The target is an SCP2 domain-containing protein from Candidatus Aminicenantes bacterium.

Target sequence: MAIFRNEEEVRAFFELFLEKIGKSAEASQALHNSGLILHFHLLEPEASVKIDTQSAGSPSGLASSLFFGEEGPQPDLTLEMTAYTLDELWSGKRDIFGALISGKVKISGHMAKASRLVPLLKLIPPIYEETRFEFEKRKTDEL

Starting minibinder: SRELRRRAVELLQRVFEIAKENGELTIDQVIEQAKIYLPEHAEEIAEALREVAEEAGGEPSESEILAALIGTLRRIVERADEEEAAAAQ

This is the structural model for those sequences.
Amino acid sequence: MAIFRNEEEVRAFFELFLEKIGKSAEASQALHNSGLILHFHLLEPEASVKIDTQSAGSPSGLASSLFFGEEGPQPDLTLEMTAYTLDELWSGKRDIFGALISGKVKISGHMAKASRLVPLLKLIPPIYEETRFEFEKRKTDEL
Amino acid sequence: SRELRRRAVELLQRVFEIAKENGELTIDQVIEQAKIYLPEHAEEIAEALREVAEEAGGEPSESEILAALIGTLRRIVERADEEEAAAAQ
């Protein structure tokens, strides 16, 4: 089964995901503290999502924290991976350093700054699971 | 090869931690850590980093160092996995 069917699903998912992160004080603070423009270059499907993590950790900035396609500022980091690999990482099923060594994730830009994301990765799995459940439920309700 | 992968992950994580502290990373720092975590592969890692330094005409950027380390660790682990698979046939 595909994790995402197309770029529109990727966009809708990331919007819901950031909304869920915003409801967690610990996760939203961790995201804000990273102070990065993150670029997720997803494959299968091809999609680009940028997150301004400083804006994403602020209620007033949430709507302006996401950029899609070629939009948005120059990223600090680009993380290239399949949607399947993203699902493994955010489900807590795969270690990020192991994914880098196996070639499942390609990282570029200010690579040392990636360590700022490590505290967030511990908080992601339950939020990702909730987001995934809600997202699939919304898709069923729209049929 | 499971232990090798674990030590490679630990080395990479340690190097990212070093880079985080100051936003600086040198090939000498990485080679020092490689001798601790992967002593049997430290010279291979050192050679890869020195090659990057030669291409850069001096001390490489943090990103160049990290990319070289990741690529080298990938080759080390892939080679070990291939040898294990061949031995199992």

All structures and binding changes here were computed, not measured in the lab.

## Mutant 1: L73I+R74E

In the binder's fourth helix, Leu73 and Arg74 touched target Ile101, and the arginine hydrogen-bonded to the Leu100 and Ile101 backbone. L73I+R74E greatly weakened predicted binding. Ile73 kept its contact and Glu74 paired with target Lys106, but both hydrogen bonds vanished. Glutamate cannot donate to backbone carbonyls, and the salt bridge was probably poor compensation.

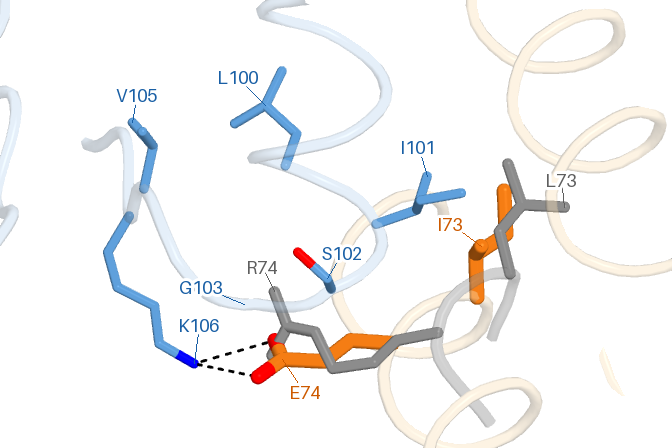
R74E and L73I beside target Leu100, Ile101 and Lys106, with old side chains gray, new ones orange and target residues blue. In every panel, a dashed line is a polar contact in that particular model; the text follows the consensus of the predictions, so the two can differ.

## Mutant 2: A8V+L66Y

Binder Ala8, in the first helix, grazed target Ile101, while Leu66 rested against target Met111 and Ala112. With A8V+L66Y, the modelled association deteriorated sharply. Val8 gained contact with Ile101, but Tyr66 lost Ala112, as did binder Phe16. The ring may have been too bulky for the leucine's site.

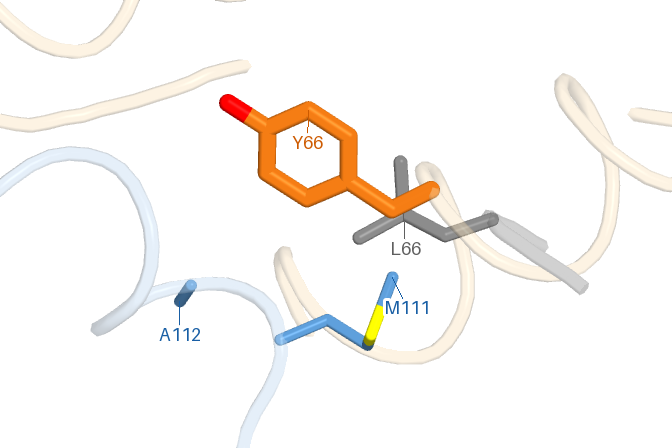
L66Y beside target Met111 and Ala112.

## Mutant 3: L12Y+R74K

Binder Leu12 lay against target Phe97, Leu100 and Ile101, and Arg74 bonded to the backbone of the last two. Computationally, L12Y+R74K bound far less favorably than the working design. No reliable pose emerged, so neither substitution could be blamed from the contacts.

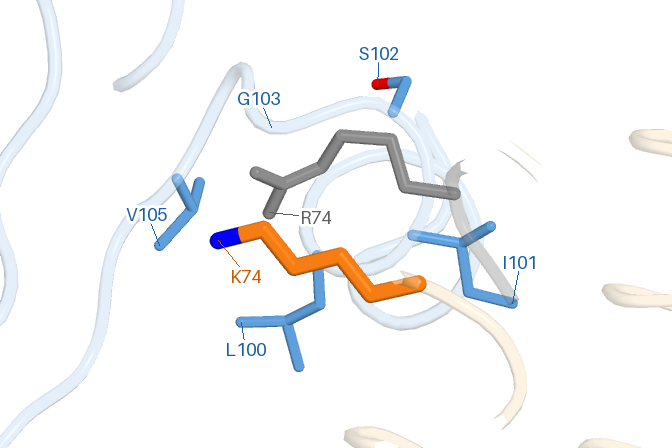
R74K near target Leu100, Ile101 and Gly103.

## Mutant 4: L66E+L73Q

These binder leucines covered target Met111 and Ala112 (Leu66) and Ile101 (Leu73). Judged against the working design, the L66E+L73Q mutant's predicted hold was looser. Gln73 still reached Ile101, but Glu66 only skimmed its partners. Polar groups were presumably a poor match for these nonpolar surfaces.

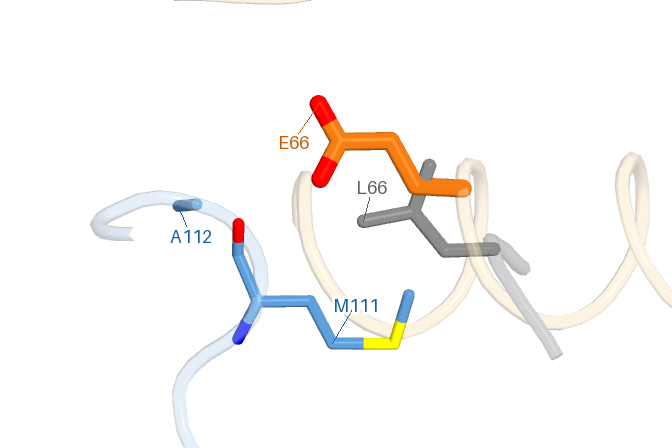
L66E beside target Met111 and Ala112.

## Mutant 5: A19W+K20M

In the binder's first helix, Ala19 brushed target Ala112 and Lys20 touched Ser115. Relative to the working design, A19W+K20M weakened the computed association. Trp19 reached target Met111 and Ala112, and Met20 added Val118, yet binder Phe16 and Leu66 both lost Ala112. The large indole may have displaced its neighbors.

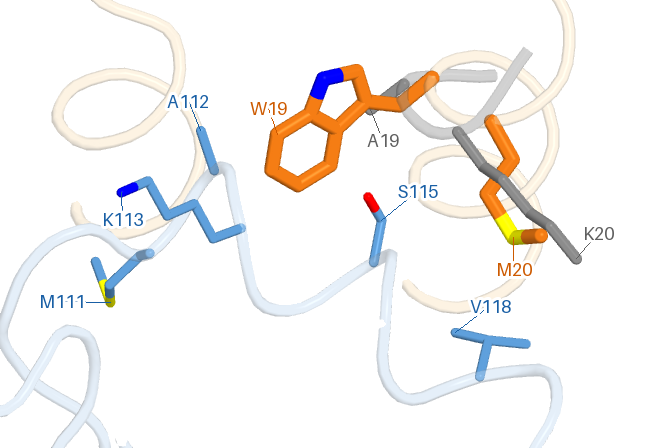
A19W and K20M near target Met111, Ala112, Ser115 and Val118, with the old binder laid onto the new pose.

## Mutant 6: R5E+R74F

Binder Arg5 had no stable partner, whereas Arg74 gripped the target backbone at Leu100 and Ile101. R5E+R74F was predicted to weaken binding severely. Glu5 made only glancing contacts, and Phe74 lay against target Ser102 and Gly103. The ring could not replace the arginine's hydrogen bonds, which was the likelier cost.

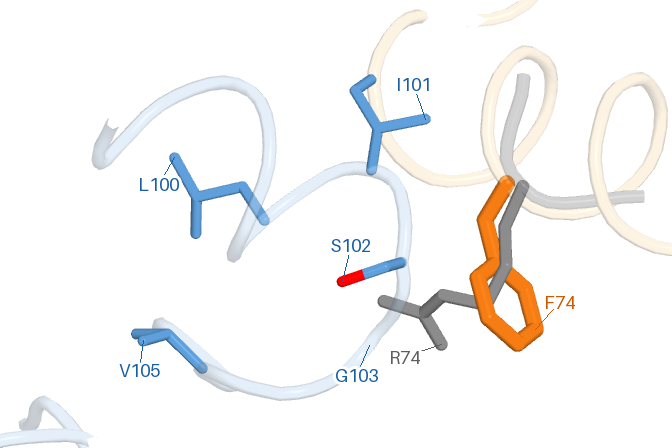
R74F beside target Leu100, Ile101, Ser102 and Gly103.

## Mutant 7: L12E+F16W

Binder Leu12 and Phe16 shared target Phe97, the leucine also touching Leu100 and Ile101, the phenylalanine Met111 and Ala112. With L12E+F16W, the predicted association deteriorated badly. Trp16 added target Ala114, while Glu12 lost Leu100. A carboxylate among hydrophobic side chains was probably costly, though the larger ring may have contributed.

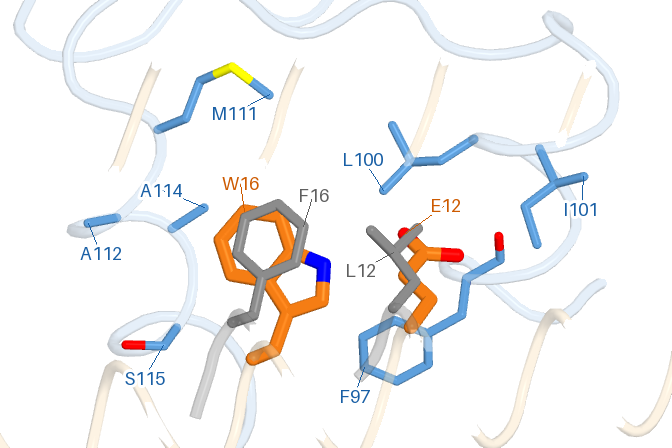
F16W and L12E near target Phe97, Leu100, Ile101, Met111 and Ala114.

## Mutant 8: A67L+R74L

Binder Ala67 just reached target Met111, and Arg74, two turns along, bonded to the Leu100 and Ile101 backbone. In the calculation, A67L+R74L bound much less favorably than the working design. The pose was too uncertain to interpret, although leucine could not have supplied the arginine's hydrogen bonds.

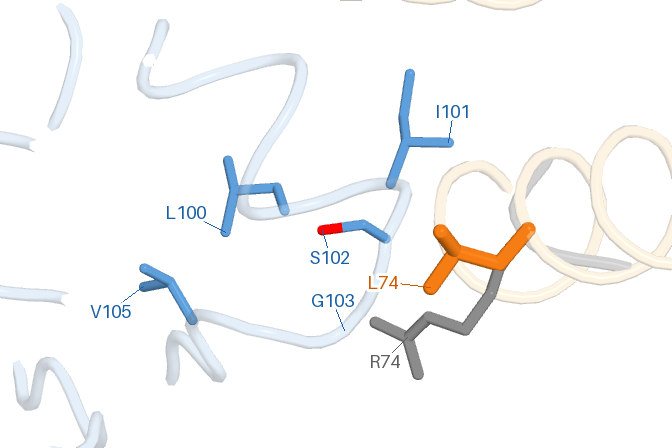
R74L near target Leu100 and Ile101, with the mutant laid onto the earlier design's pose.

## Mutant 9: S63A+V77K

Binder Ser63 hydrogen-bonded to the target's Gly109 backbone and touched Met111, while Val77 met Ile101. The S63A+V77K mutant's modelled hold was looser than the working design's. Both side-chain contacts survived, but the hydrogen bond went with the hydroxyl. That loss, or a charge beside Ile101, could have been responsible.

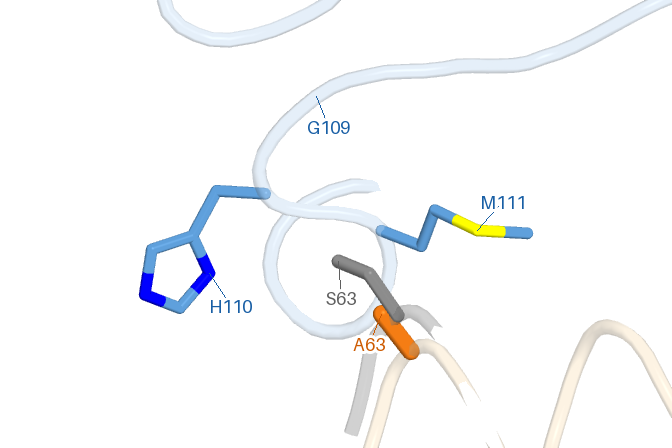
S63A beside target Gly109, His110 and Met111.

## Mutant 10: F16Y+L66K

Binder Phe16 and Leu66 converged on target Met111 and Ala112, with Phe16 also against Phe97. F16Y+L66K greatly weakened the predicted association. Tyr16 shifted toward target Ala114 and Ser115, Lys66 hydrogen-bonded to Ser115, and both lost Ala112. The new bond apparently did not repay putting polar groups into a hydrophobic cluster.

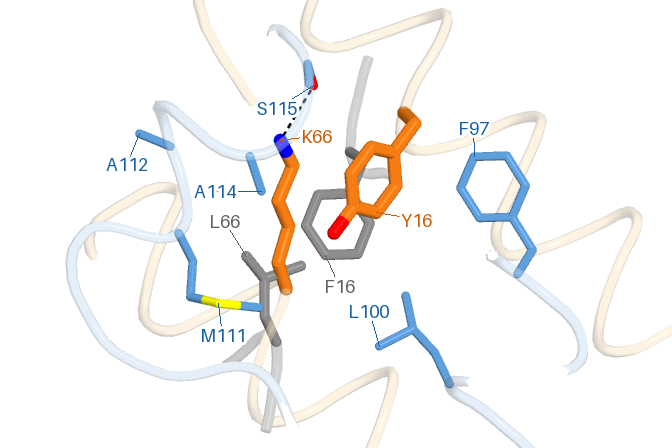
F16Y and L66K near target Phe97, Met111, Ala112, Ala114 and Ser115.

## Mutant 11: F16P+K20Y

Binder Phe16 spanned target Phe97, Met111 and Ala112, and Lys20 touched Ser115. F16P+K20Y reduced computed binding steeply. Pro16 touched only Ser115, and Tyr20 found no steady partner. Proline removed the ring and probably distorted the helix carrying both positions.

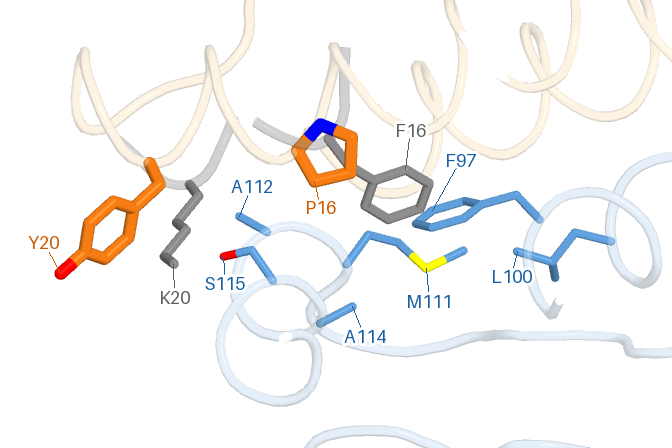
F16P and K20Y near target Phe97, Met111, Ala112 and Ser115.

## Mutant 12: A8V+L12R

Binder Ala8 skirted target Ile101, and Leu12 sat among Phe97, Leu100 and Ile101. With A8V+L12R, the modelled association deteriorated drastically. No dependable pose was found, but a long, charged arginine would be expected to fit that hydrophobic patch poorly.

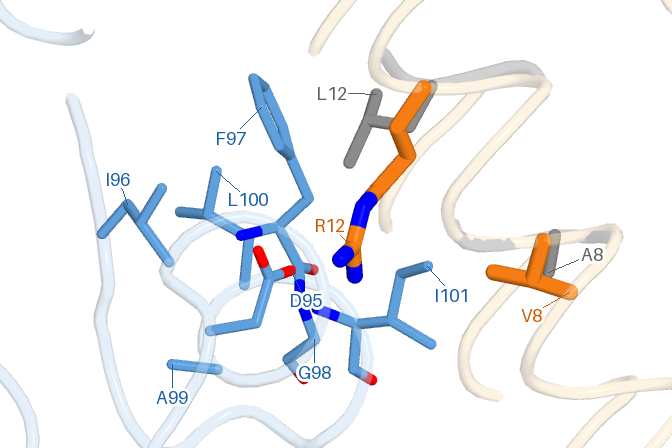
L12R and A8V near target Phe97, Leu100 and Ile101, with the mutant laid onto the earlier design's pose.

## Mutant 13: V9T+A19L

Binder Val9 touched target Phe97, and Ala19 brushed Ala112. Computationally, V9T+A19L bound more favorably than the working design, and both substitutions were carried forward. Thr9 added target Gly98, and Leu19 settled against Ala112 and Ser115. Binder Phe16 traded Ala112 for Ala114 and Ser115, and Lys20 reached Pro119. Leucine may have filled space that tryptophan overfilled, though neither substitution was tested alone.

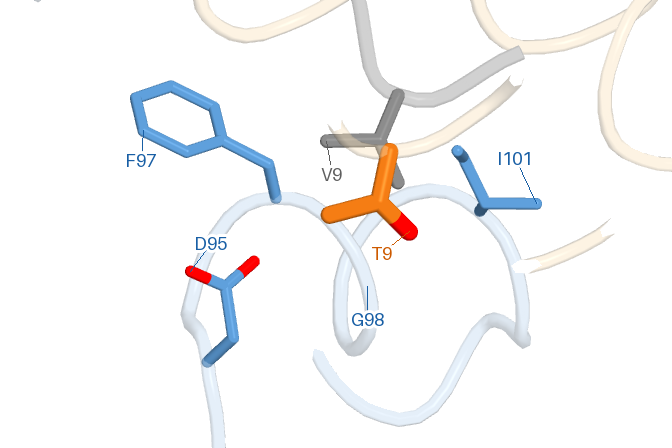
V9T beside target Asp95, Phe97 and Gly98.

## Mutant 14: L12I+E62D

Binder Leu12 still contacted target Phe97, Leu100 and Ile101, while Glu62 grazed Ala112. Against the new working design, the L12I+E62D mutant's predicted hold was looser. Asp62 stayed marginal, Ile12 lost Leu100, and binder Arg74 lost its hydrogen bond to Ile101. The altered branching may have unsettled this region, but the cause was not isolated.

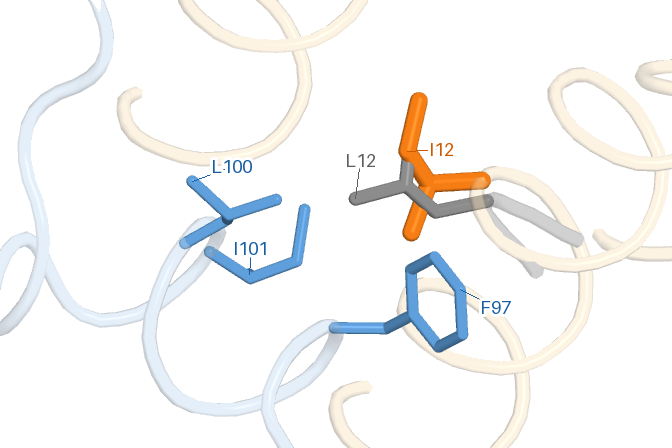
L12I beside target Phe97, Leu100 and Ile101.

## Mutant 15: K20Y+A67V

Binder Lys20 now lay along target Ser115, Arg116 and Pro119, and Ala67 touched Met111. K20Y+A67V strengthened the computed association, and this mutant became the working design. Tyr20 kept those partners and added Val118, Val67 stayed on Met111, and binder Thr9 gained target Asp95. The ring plausibly covered this surface better and removed a positive charge beside Arg116, though valine may share the credit. The earlier loss with K20Y therefore more likely reflected its partner, F16P.

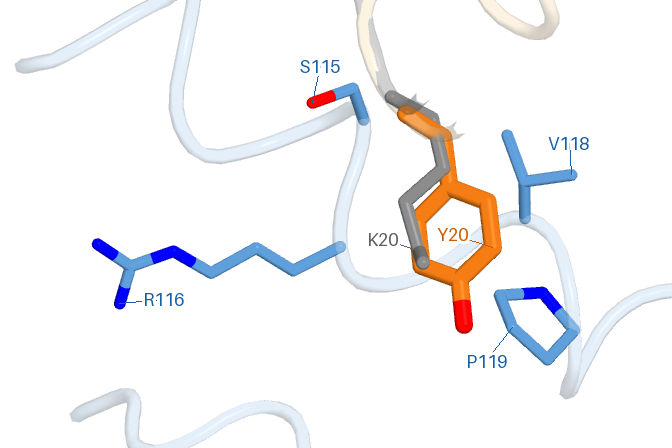
K20Y beside target Ser115, Arg116, Val118 and Pro119.

## Mutant 16: F16Y+R74P

Binder Phe16 touched target Phe97, Ala114 and Ser115, and Arg74 retained both backbone hydrogen bonds. F16Y+R74P weakened predicted binding. Tyr16 kept its contacts and bonded to the target's Met111 backbone, while Pro74 merely touched Ile101. Losing the arginine's bonds, perhaps with helix strain, probably outweighed that gain.

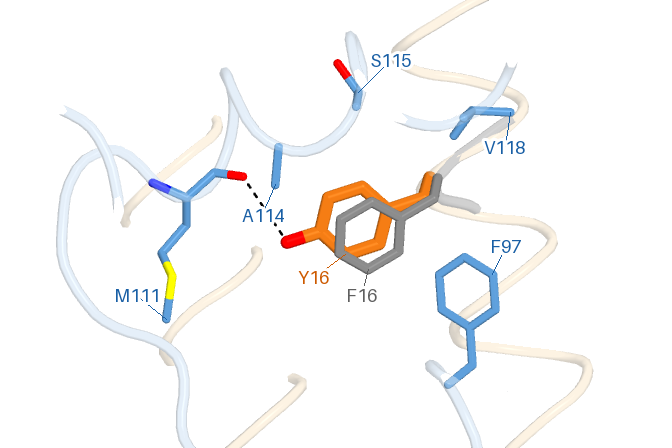
F16Y beside target Phe97, Met111, Ala114 and Ser115.

## Mutant 17: L12V+V77F

Binder Leu12 met target Phe97, Leu100 and Ile101, and Val77 also met Ile101. With L12V+V77F, the modelled association seemed to hold about level, and the working design was retained. Val12 lost Leu100, but binder Ile70 picked it up, and Phe77 stayed on Ile101. That compensation may explain why this pair was tolerated when L12I+E62D was not.

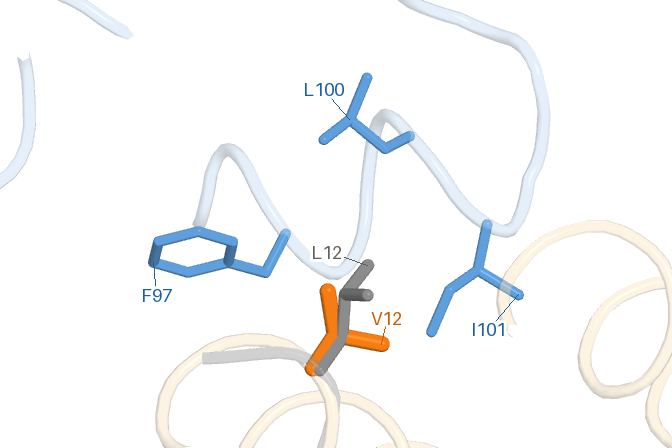
L12V beside target Phe97, Leu100 and Ile101.

## The final design

The best design was mutant 15, carrying V9T+A19L+K20Y+A67V. Its interface was confidently modelled, and its predicted binding was far better than at the start.

Final sequence: SRELRRRATELLQRVFEILYENGELTIDQVIEQAKIYLPEHAEEIAEALREVAEEAGGEPSESEILVALIGTLRRIVERADEEEAAAAQ

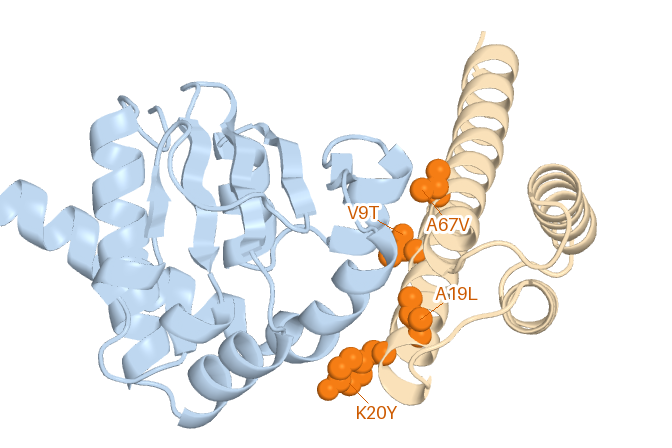
The whole final complex, with the target pale blue, the binder pale orange and the side chains that differ from the start as orange spheres.

## What this target wants

The predictions favored a largely hydrophobic face on the binder's first and fourth helices. Binder Leu12, Phe16, Leu73 and Val77 covered target Phe97, Leu100 and Ile101 between them, while Leu66, Val67 and Ile70 gathered around Met111. Position 12 suited a modest aliphatic side chain, 16 phenylalanine and 66 leucine.

The main polar anchor appeared to be binder Arg74, bonded to the target's Leu100 and Ile101 backbone, since every mutant replacing it fared worse, even with lysine. Binder Ser63 supplied another backbone hydrogen bond. The gains came from Thr9 with Leu19, then Tyr20 with Val67, extending coverage toward target Asp95 and Gly98 at one end and Ser115 to Pro119 at the other.

The predictions disfavored charges at binder positions 12, 66 and 77, large rings at 12, 19 and 66, and proline in either helix. Because all substitutions came in pairs, these preferences remain inferences.